The target is a two-component system response regulator, or possibly one domain of it, from unclassified Candidatus Margulisiibacteriota. Its binding site combines a cluster of acidic loop residues with neighbouring aromatic and hydrophobic side chains.

Target sequence: MLMKKILIVDDANYFRKKTEKFLMNNGFTVVMAENGEQAIKKYKEESPDLVLMDITMPEIDGITATKIIIEYDSQAKVCMLSCMGQGHIIEACREAGADDFIEKPYDDDKLLAYLKRTLEEI

Starting minibinder, 75 residues: MSERERERQRERDRRELKKLYKIARGYKIKLAAFMEKEENSGGEARERYRRMKNQAWLNLQFVKEKIEEILKRNQ

This is the structural model for those sequences.
Amino acid sequence: MLMKKILIVDDANYFRKKTEKFLMNNGFTVVMAENGEQAIKKYKEESPDLVLMDITMPEIDGITATKIIIEYDSQAKVCMLSCMGQGHIIEACREAGADDFIEKPYDDDKLLAYLKRTLEEI
Amino acid sequence: MSERERERQRERDRRELKKLYKIARGYKIKLAAFMEKEENSGGEARERYRRMKNQAWLNLQFVKEKIEEILKRNQ
């Protein structure tokens, strides 16, 4: 049985490592990217089951990276995991193809429940 | 407003959004740093970092409101 693979994208080391530790402790395989360019490359190389995507990154931001990933793989599952949760920002993420939005800092149980529901864990 | 004026406004908005997203990233980095320091501190130092964390969060909310205003008017 293969563990689900999650790509975490955030240029803030603390957020990236905190989420990695949480996910690994809950049985996920984790791949990490520090920026949008790495996210796109890692998506193509690792074929993750879900992407947790931050928004505010230099050069290629998370909204743009999401668009590019969805253009590459229309079945990609991308959840924004960001401090930027507000009205039209959330809508822009949906227009880019994001499946959902979870605001940071997040409730551990809420993130885990989302992942189990979205990845159809039984 | 003429088409030329609309195009100039859209360009100004794009430049302003780029600046605002850069500022928002800066507060995200501060928030992350203060969360880490709060987590690794005790006593008065912990409370001080908690206040700094909360201020970084509030500053980020202000920037988000500015971004929202621009996104709304471009719909």
């Amino acid at each position: 049985m293969l563990m689900k693979k999650i790509l975490i994208v955030d240029d803030a080391n603390y957020f990236r490592k905190k989420t990695e530790k949480f996910l690994m402790n809950n049985g996920f395989t984790v791949v990490m990217a520090e920026n949008g360019e790495q996210a796109i490359k890692k998506y193509k190389e690792e074929s993750p089951d879900l992407v947790l995507m931050d928004i505010t990154m230099p050069e290629i931001d998370g909204i743009t990276a999401t668009k590019i990933i969805i253009e590459y793989d229309s079945q990609a599952k991308v959840c924004m995991l960001s401090c930027m949760g507000q009205g039209h920002i959330i809508e822009a993420c949906r227009e880019a193809g994001a499946d959902d939005f979870i605001e940071k800092p997040y409730d551990d149980d809420k993130l885990l429940a989302y992942l189990k529901r979205t990845l159809e864990e039984i | 407003m003429s088409e030329r004026e609309r195009e100039r406004q859209r360009e100004r908005d794009r430049r302003e959004l780029k600046k605002l997203y850069k500022i928002a990233r800066g507060y995200k980095i501060k928030l992350a740093a203060f969360m880490e320091k709060e987590e690794n501190s005790g006593g008065e130092a912990r409370e001080r970092y908690r206040r700094m964390k909360n201020q970084a969060w509030l500053n980020l909310q202000f920037v988000k409101e500015k971004i929202e205003e621009i996104l709304k008017r471009n719909q």

The binder's first helix lies against the target's acidic D10, D11 and D54 and its aromatic Y14 and F15. The second helix follows the target's C83 to Q86 loop and reaches H88 and I89 at the start of a target helix. All structures and binding effects here are computed rather than measured, so they may be mistaken. Each variant is built from, and compared with, the working design, meaning the best one so far.

## Variant 1: M35V + E65Q + L71K

Binder M35 rests against target Y14, F15 and P105, binder E65 grazes target Q86, and binder L71 lies on target H88 and I89. What happens with M35V + E65Q + L71K?

Prediction: The modelled interaction gets much weaker, with no reliable binding arrangement. Shortening the methionine and replacing the leucine with a charged residue may remove hydrophobic packing at both ends of the site, but the effects cannot be separated.

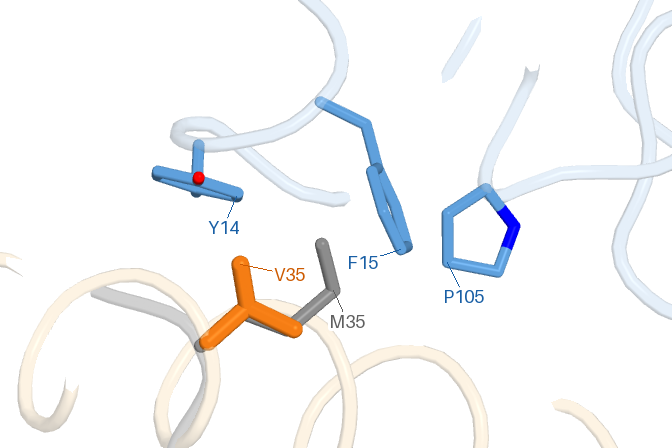
M35V is overlaid on the earlier pose near target Y14, F15 and P105, with the old side chain gray, the new one orange and target residues blue. The close-ups each come from a single predicted structure, whose polar contacts are dashed; the text goes by what most predictions agree on, which may be fewer bonds.

## Variant 2: Q61V

Q61, on the binder's second helix, only brushes target C83. How much difference does Q61V make?

Prediction: Predicted affinity decreases sharply, and the binder cannot be placed with confidence. Such a light contact does not explain the loss, although valine's poor fit to helices could contribute.

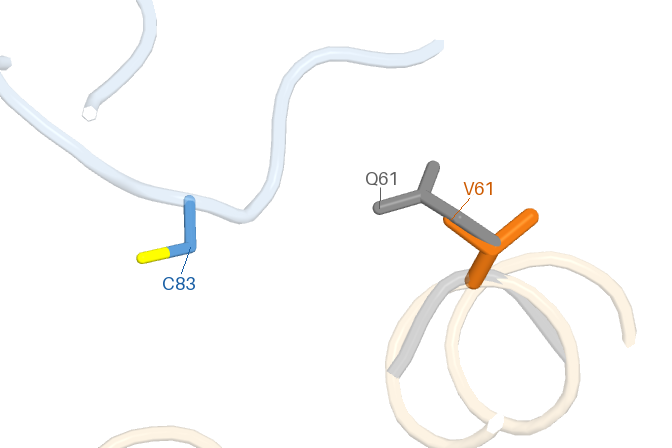
Q61V is overlaid on the earlier pose beside target C83.

## Variant 3: R25E

Binder R25 forms a salt bridge with target D11 and lies along target T56, M57 and P58. What does reversing its charge with R25E do?

Prediction: The modelled interface deteriorates. The binder sits differently, and its E25 finds no lasting contact. The acidic patch that suits arginine probably repels glutamate.

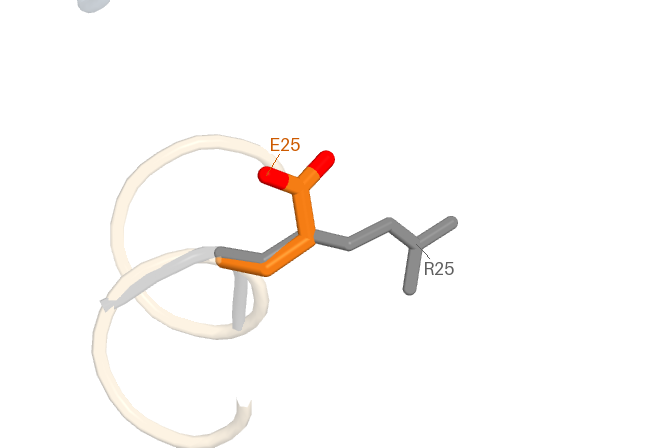
R25E is shown with the old binder overlaid on the new pose and no target residue near enough to draw.

## Variant 4: R25Y + K28M + E36F

Binder R25 pairs with target D11, and binder E36 touches target Y14. Between them, binder K28 forms salt bridges with target D10, D11 and D54, touches target F15 and hydrogen bonds to the target's T56 backbone. How does R25Y + K28M + E36F fare?

Prediction: There is a large decrease in predicted affinity, and no dependable pose emerges. Leaving the target's aspartates without positive partners is a plausible cause, though no substitution is tested alone here.

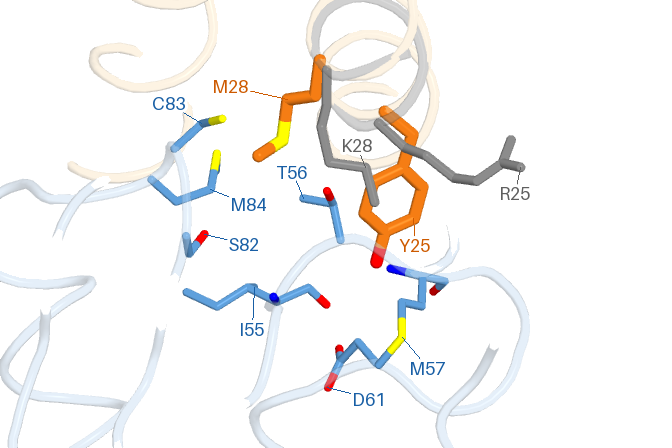
K28M and R25Y are overlaid on the earlier pose near target residues including T56, M57, D61 and M84.

## Variant 5: I29Q

I29, on the binder's first helix, rests against target A12. What follows from making it polar with I29Q?

Prediction: The modelled interaction gets stronger, and I29Q enters the working design. Glutamine keeps the contact with target A12 and adds a hydrogen bond to target D11. Its amide likely suits the rim of the acidic patch, where isoleucine can offer only packing.

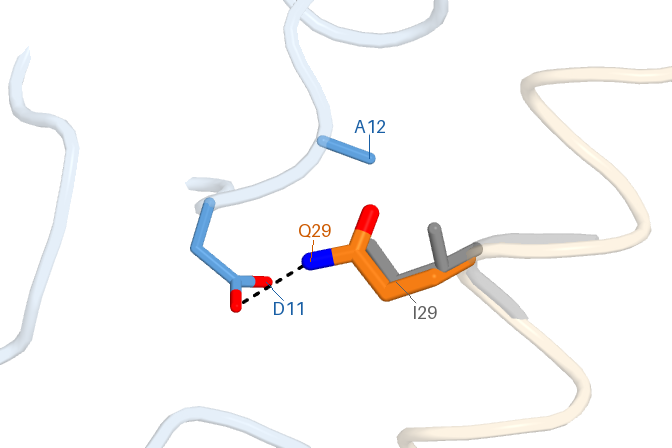
I29Q is shown beside target D11 and A12.

## Variant 6: E68Q

Binder E68 touches target Q86, G87 and H88, hydrogen bonding to that histidine's side chain and to the backbone of target H88 and I89. What is the effect of removing its charge with E68Q?

Prediction: Predicted affinity is about the same, so the working design keeps E68. Glutamine still touches target Q86 and H88 and bonds to the latter's backbone, while binder K64 gains a hydrogen bond to the target's C83 backbone. A neutral hydrogen bond acceptor appears adequate here.

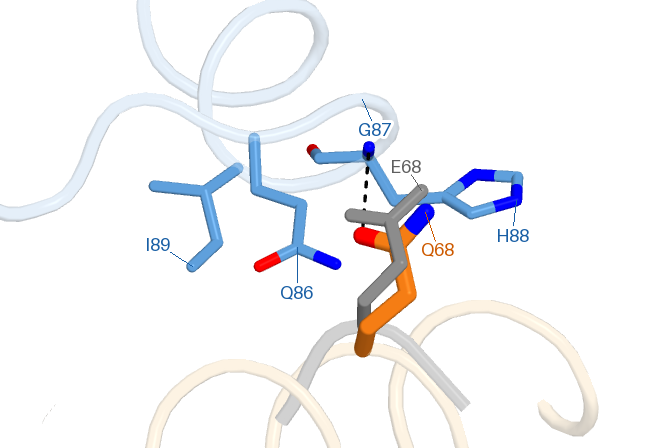
E68Q is shown with target Q86, G87, H88 and I89.

## Variant 7: K72E

Near the end of the second helix, binder K72 leans on target H88. How does the interface respond to K72E?

Prediction: The modelled interaction gets weaker. Glutamate still touches target H88, so the contacts offer no explanation, though added negative charge near binder E68 and E69 might be unfavorable.

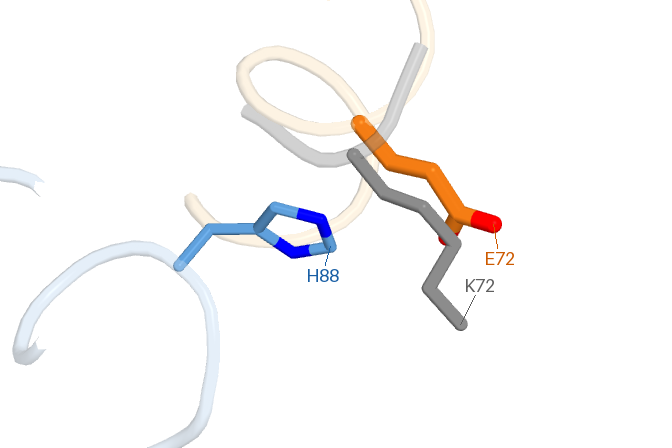
K72E is shown beside target H88.

## Variant 8: I67T

Binder I67 makes a hydrophobic contact with target I89. What comes of the smaller, more polar side chain in I67T?

Prediction: Predicted affinity decreases. Threonine still reaches target I89, and binder R25 and Q29 even gain contacts with target D11. The likely cost is that threonine offers less nonpolar surface to its hydrophobic neighbour.

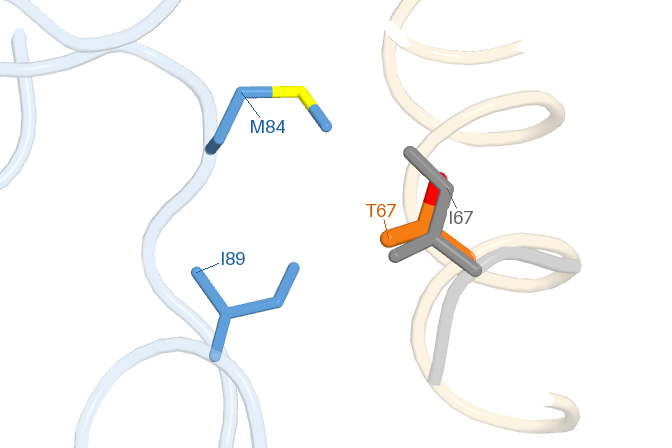
I67T is shown with target M84 and I89.

## Variant 9: Q29R + E68Y + Q75H

Binder Q29 hydrogen bonds to target D11, binder E68 to target H88 and I89, and the binder's terminal Q75 to target H88. Where does Q29R + E68Y + Q75H lead?

Prediction: The modelled interface deteriorates greatly, and the binder shifts position. Its R29 has no stable partner, its Y68 moves to target I55, T56 and C83, and its H75 meets target D61 and I63. These contacts apparently cannot replace the earlier hydrogen bonds.

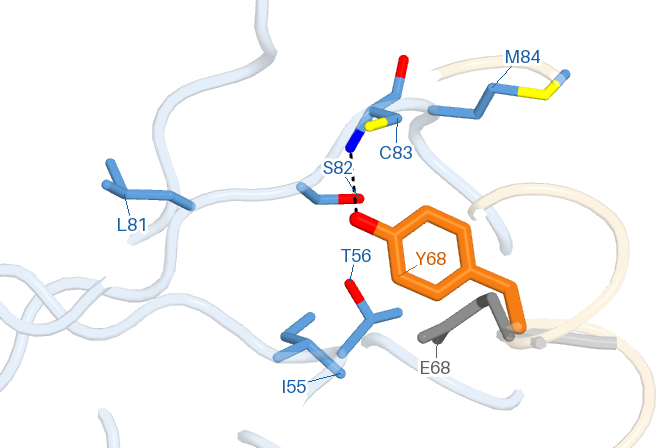
E68Y is shown near target I55, T56 and C83, with the old binder overlaid on the new pose.

## Variant 10: L31I + E36Q + K64Y

Binder L31 touches target F15, and binder E36 touches target Y14. Binder K64 lies along the target's M84 to Q86 loop and I89, bonds to its G85 backbone and forms a salt bridge with its E103. What does L31I + E36Q + K64Y do?

Prediction: A far weaker modelled interaction results, without a trustworthy pose. Tyrosine may be too bulky for the lysine's place against the loop, but either accompanying substitution could also matter.

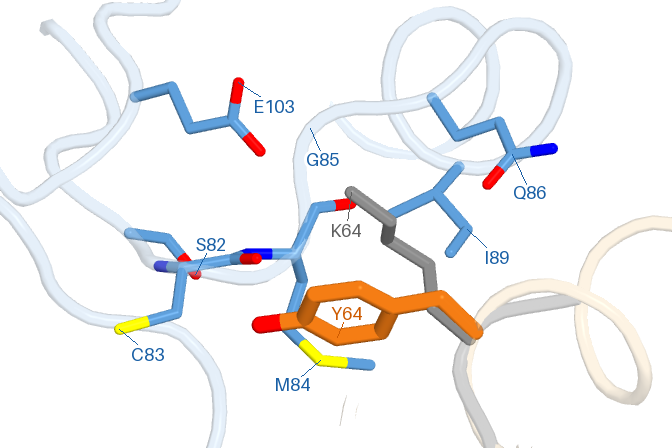
K64Y is overlaid on the earlier pose near target residues including M84, G85, I89 and E103.

## Variant 11: E65N + I67V + E68R

On the second helix, binder E65 skims target Q86, binder I67 meets target I89, and binder E68 bonds to the backbone of target H88 and I89. What is the result of E65N + I67V + E68R?

Prediction: Predicted affinity decreases steeply, leaving the binder's placement uncertain. Arginine cannot accept glutamate's hydrogen bonds and valine offers less packing than isoleucine, but this variant does not tell those explanations apart.

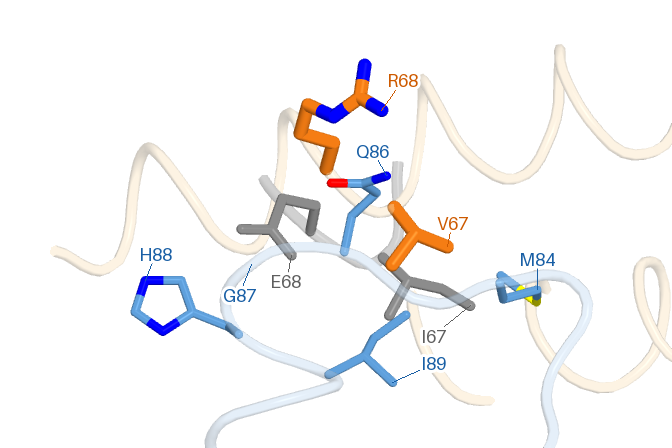
E68R and I67V are shown with target M84, Q86, G87, H88 and I89.

## Variant 12: E68R

Binder E68 faces the start of the target helix containing G87, H88 and I89. What does E68R do on its own?

Prediction: The modelled interface deteriorates severely, again with no reliable pose, so this substitution suffices for a large loss. The start of a helix exposes backbone NH groups and carries partial positive charge, which probably makes it a poor place for a long, positive side chain.

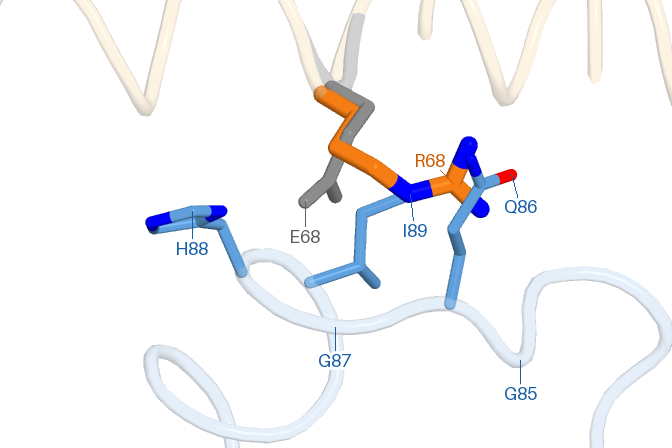
E68R is overlaid on the earlier pose beside target G85 through I89.

## Variant 13: E68D

Binder E68 reaches target H88 and the nearby backbone with its carboxylate. What happens when E68D shortens that reach by one carbon?

Prediction: Predicted affinity increases, and E68D joins I29Q in the working design. Aspartate keeps the hydrogen bonds to target H88 and I89 but no longer touches target G87. The shorter, less flexible side chain may cap the target helix while giving up less freedom of movement.

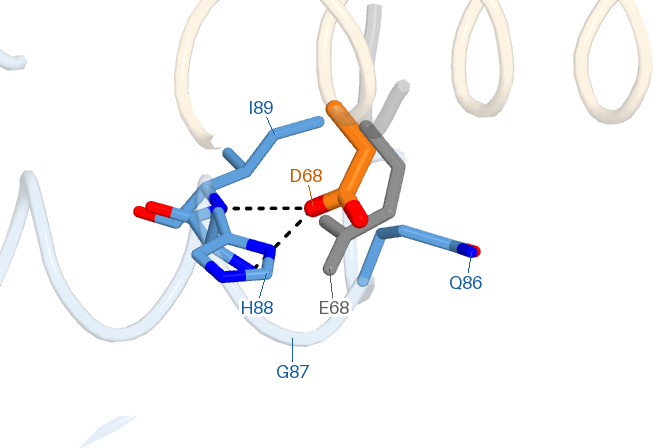
E68D is shown with target Q86, G87, H88 and I89.

## Variant 14: K64R

Binder K64 now bonds to the backbone of target C83 and G85, touches target M84 and pairs with target E103. How does K64R, with the same charge on a broader group, compare?

Prediction: The modelled interaction is essentially unchanged, and binder K64 stays. Arginine lies against target M84 and Q86 without the salt bridge or backbone bonds, while binder W57 gains contact with target C83. Either the packing compensates or those polar contacts contribute little.

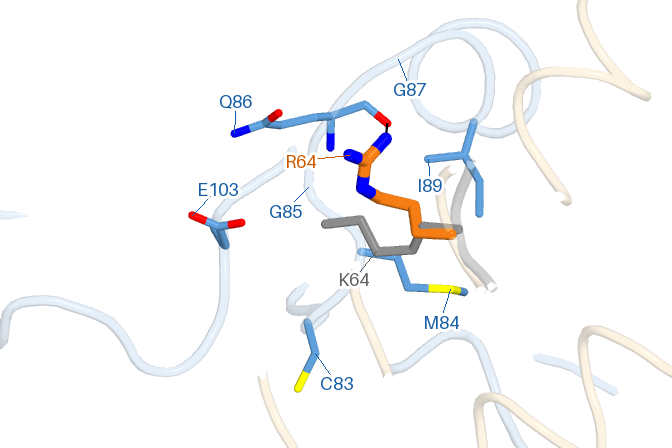
K64R is shown with target C83 through G87, I89 and E103.

## Variant 15: I67Y

Binder I67 sits against target I89. What does an aromatic ring bring in I67Y?

Prediction: The modelled interface deteriorates. The new tyrosine touches both M84 and I89 of the target, while binder Y21 leaves target I55 and M84 for target T56 and M57. The ring may disturb neighbouring packing, and together with I67T this suggests a preference for a medium-sized, nonpolar side chain.

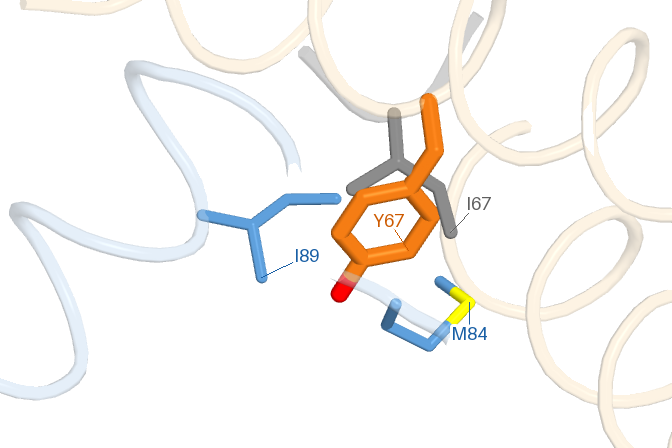
I67Y is shown with target M84 and I89.

## Variant 16: E36A

Binder E36 lies against the ring of target Y14. What is the effect of trimming it with E36A?

Prediction: Predicted affinity decreases. Alanine still touches target Y14, so the contacts alone do not account for this. Glutamate's charge or polarity may be useful at this edge of the site.

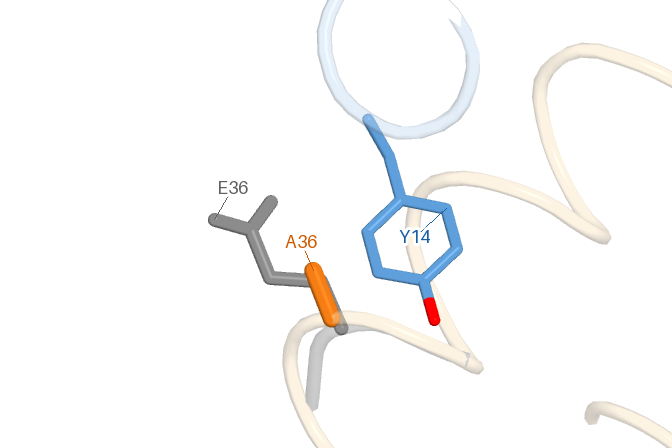
E36A is shown beside target Y14.

## Variant 17: K28R + A32T + L60F

Binder K28 engages target D10, D11 and D54, binder A32 sits against target Y14 and F15, and binder L60 touches target C83. What happens when K28R + A32T + L60F enlarges all three?

Prediction: The modelled interaction becomes much weaker, and no convincing pose is found. Charge is preserved, so crowding or altered geometry is a reasonable guess, though it cannot be traced to one position.

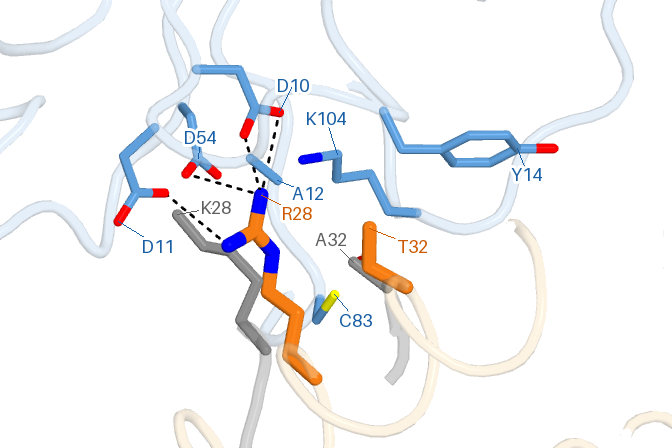
K28R and A32T are shown near target residues including D10, D11, Y14 and D54.

## Variant 18: Y21L + L31Y + E69A

Binder Y21 rests on target I55 and M84, binder L31 touches target F15, and binder E69 has no consistent target contact. How does Y21L + L31Y + E69A fare?

Prediction: The modelled interface improves, and all three substitutions enter the working design. Binder Y31 spans target F15 and C83, binder L21 only grazes target I55, T56 and D61, and binder A69 has no steady partner.

Elsewhere, binder Q29 gains a bond to the target's D11 backbone, and binder W57 and D68 add packing against target C83 and I89, respectively. Binder M35 loses target F15, and binder K64 loses its salt bridge to target E103. The tyrosine's longer reach is a plausible benefit, but the gain belongs to the combination.

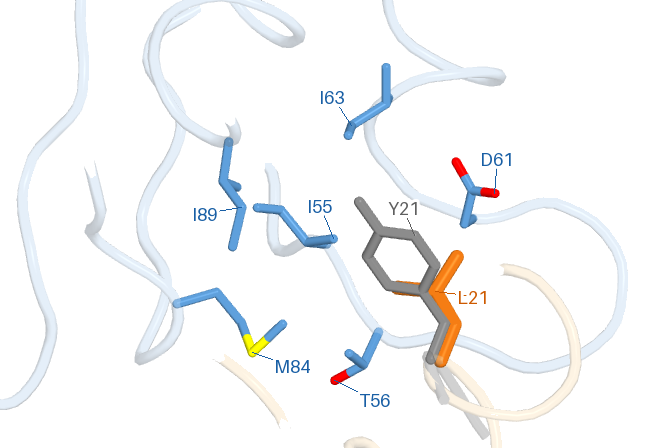
Y21L is shown with target I55, T56, D61, I63, M84 and I89.

## Variant 19: E36D

Binder E36 still touches target Y14. What does E36D do by shortening the side chain while keeping its charge?

Prediction: Predicted affinity holds roughly steady, and the working design retains E36. Aspartate maintains the contact with target Y14. Alongside E36A, this suggests that an acidic or polar group matters more here than exact length.

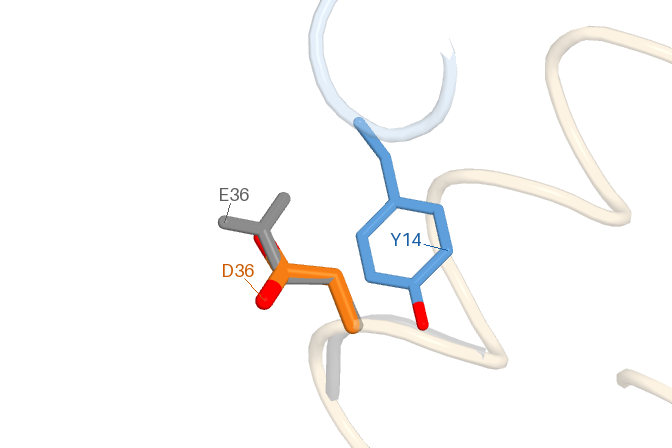
E36D is shown beside target Y14.

## What the predictions favor

The best design overall carries Y21L + I29Q + L31Y + E68D + E69A. Its modelled interaction is much stronger than that of the starting design, and its interface is predicted with confidence.

Final sequence: MSERERERQRERDRRELKKLLKIARGYKQKYAAFMEKEENSGGEARERYRRMKNQAWLNLQFVKEKIDAILKRNQ

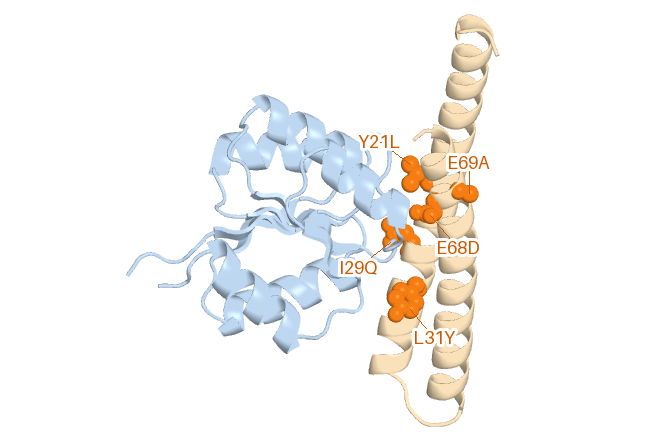
The final complex is shown with the target pale blue, the binder pale orange and side chains that differ from the start as orange spheres.

On the binder's first helix, the predictions favor positive residues and hydrogen bond donors facing the target's aspartates. Binder K28 pairs with target D10, D11 and D54, while binder R25 and Q29 engage target D11. Beside them, binder Y31, a small A32 and M35 cover target Y14 and F15, supported by an acidic residue at binder position 36 and a hydrogen bond from binder E39.

On the second helix, they favor hydrophobic packing, with binder W57 and L60 against target C83 and binder I67 and L71 against target I89. Binder position 68 does best with a compact hydrogen bond acceptor for the backbone of target H88 and I89, aspartate leading those tried. Lysine and arginine serve similarly at binder position 64.

In the binder, the predictions argue against glutamate at 25 or 72, alanine at 36, valine at 61, threonine or tyrosine at 67, and arginine at 68. They also suggest caution in replacing binder K28, although that evidence comes only from combined substitutions.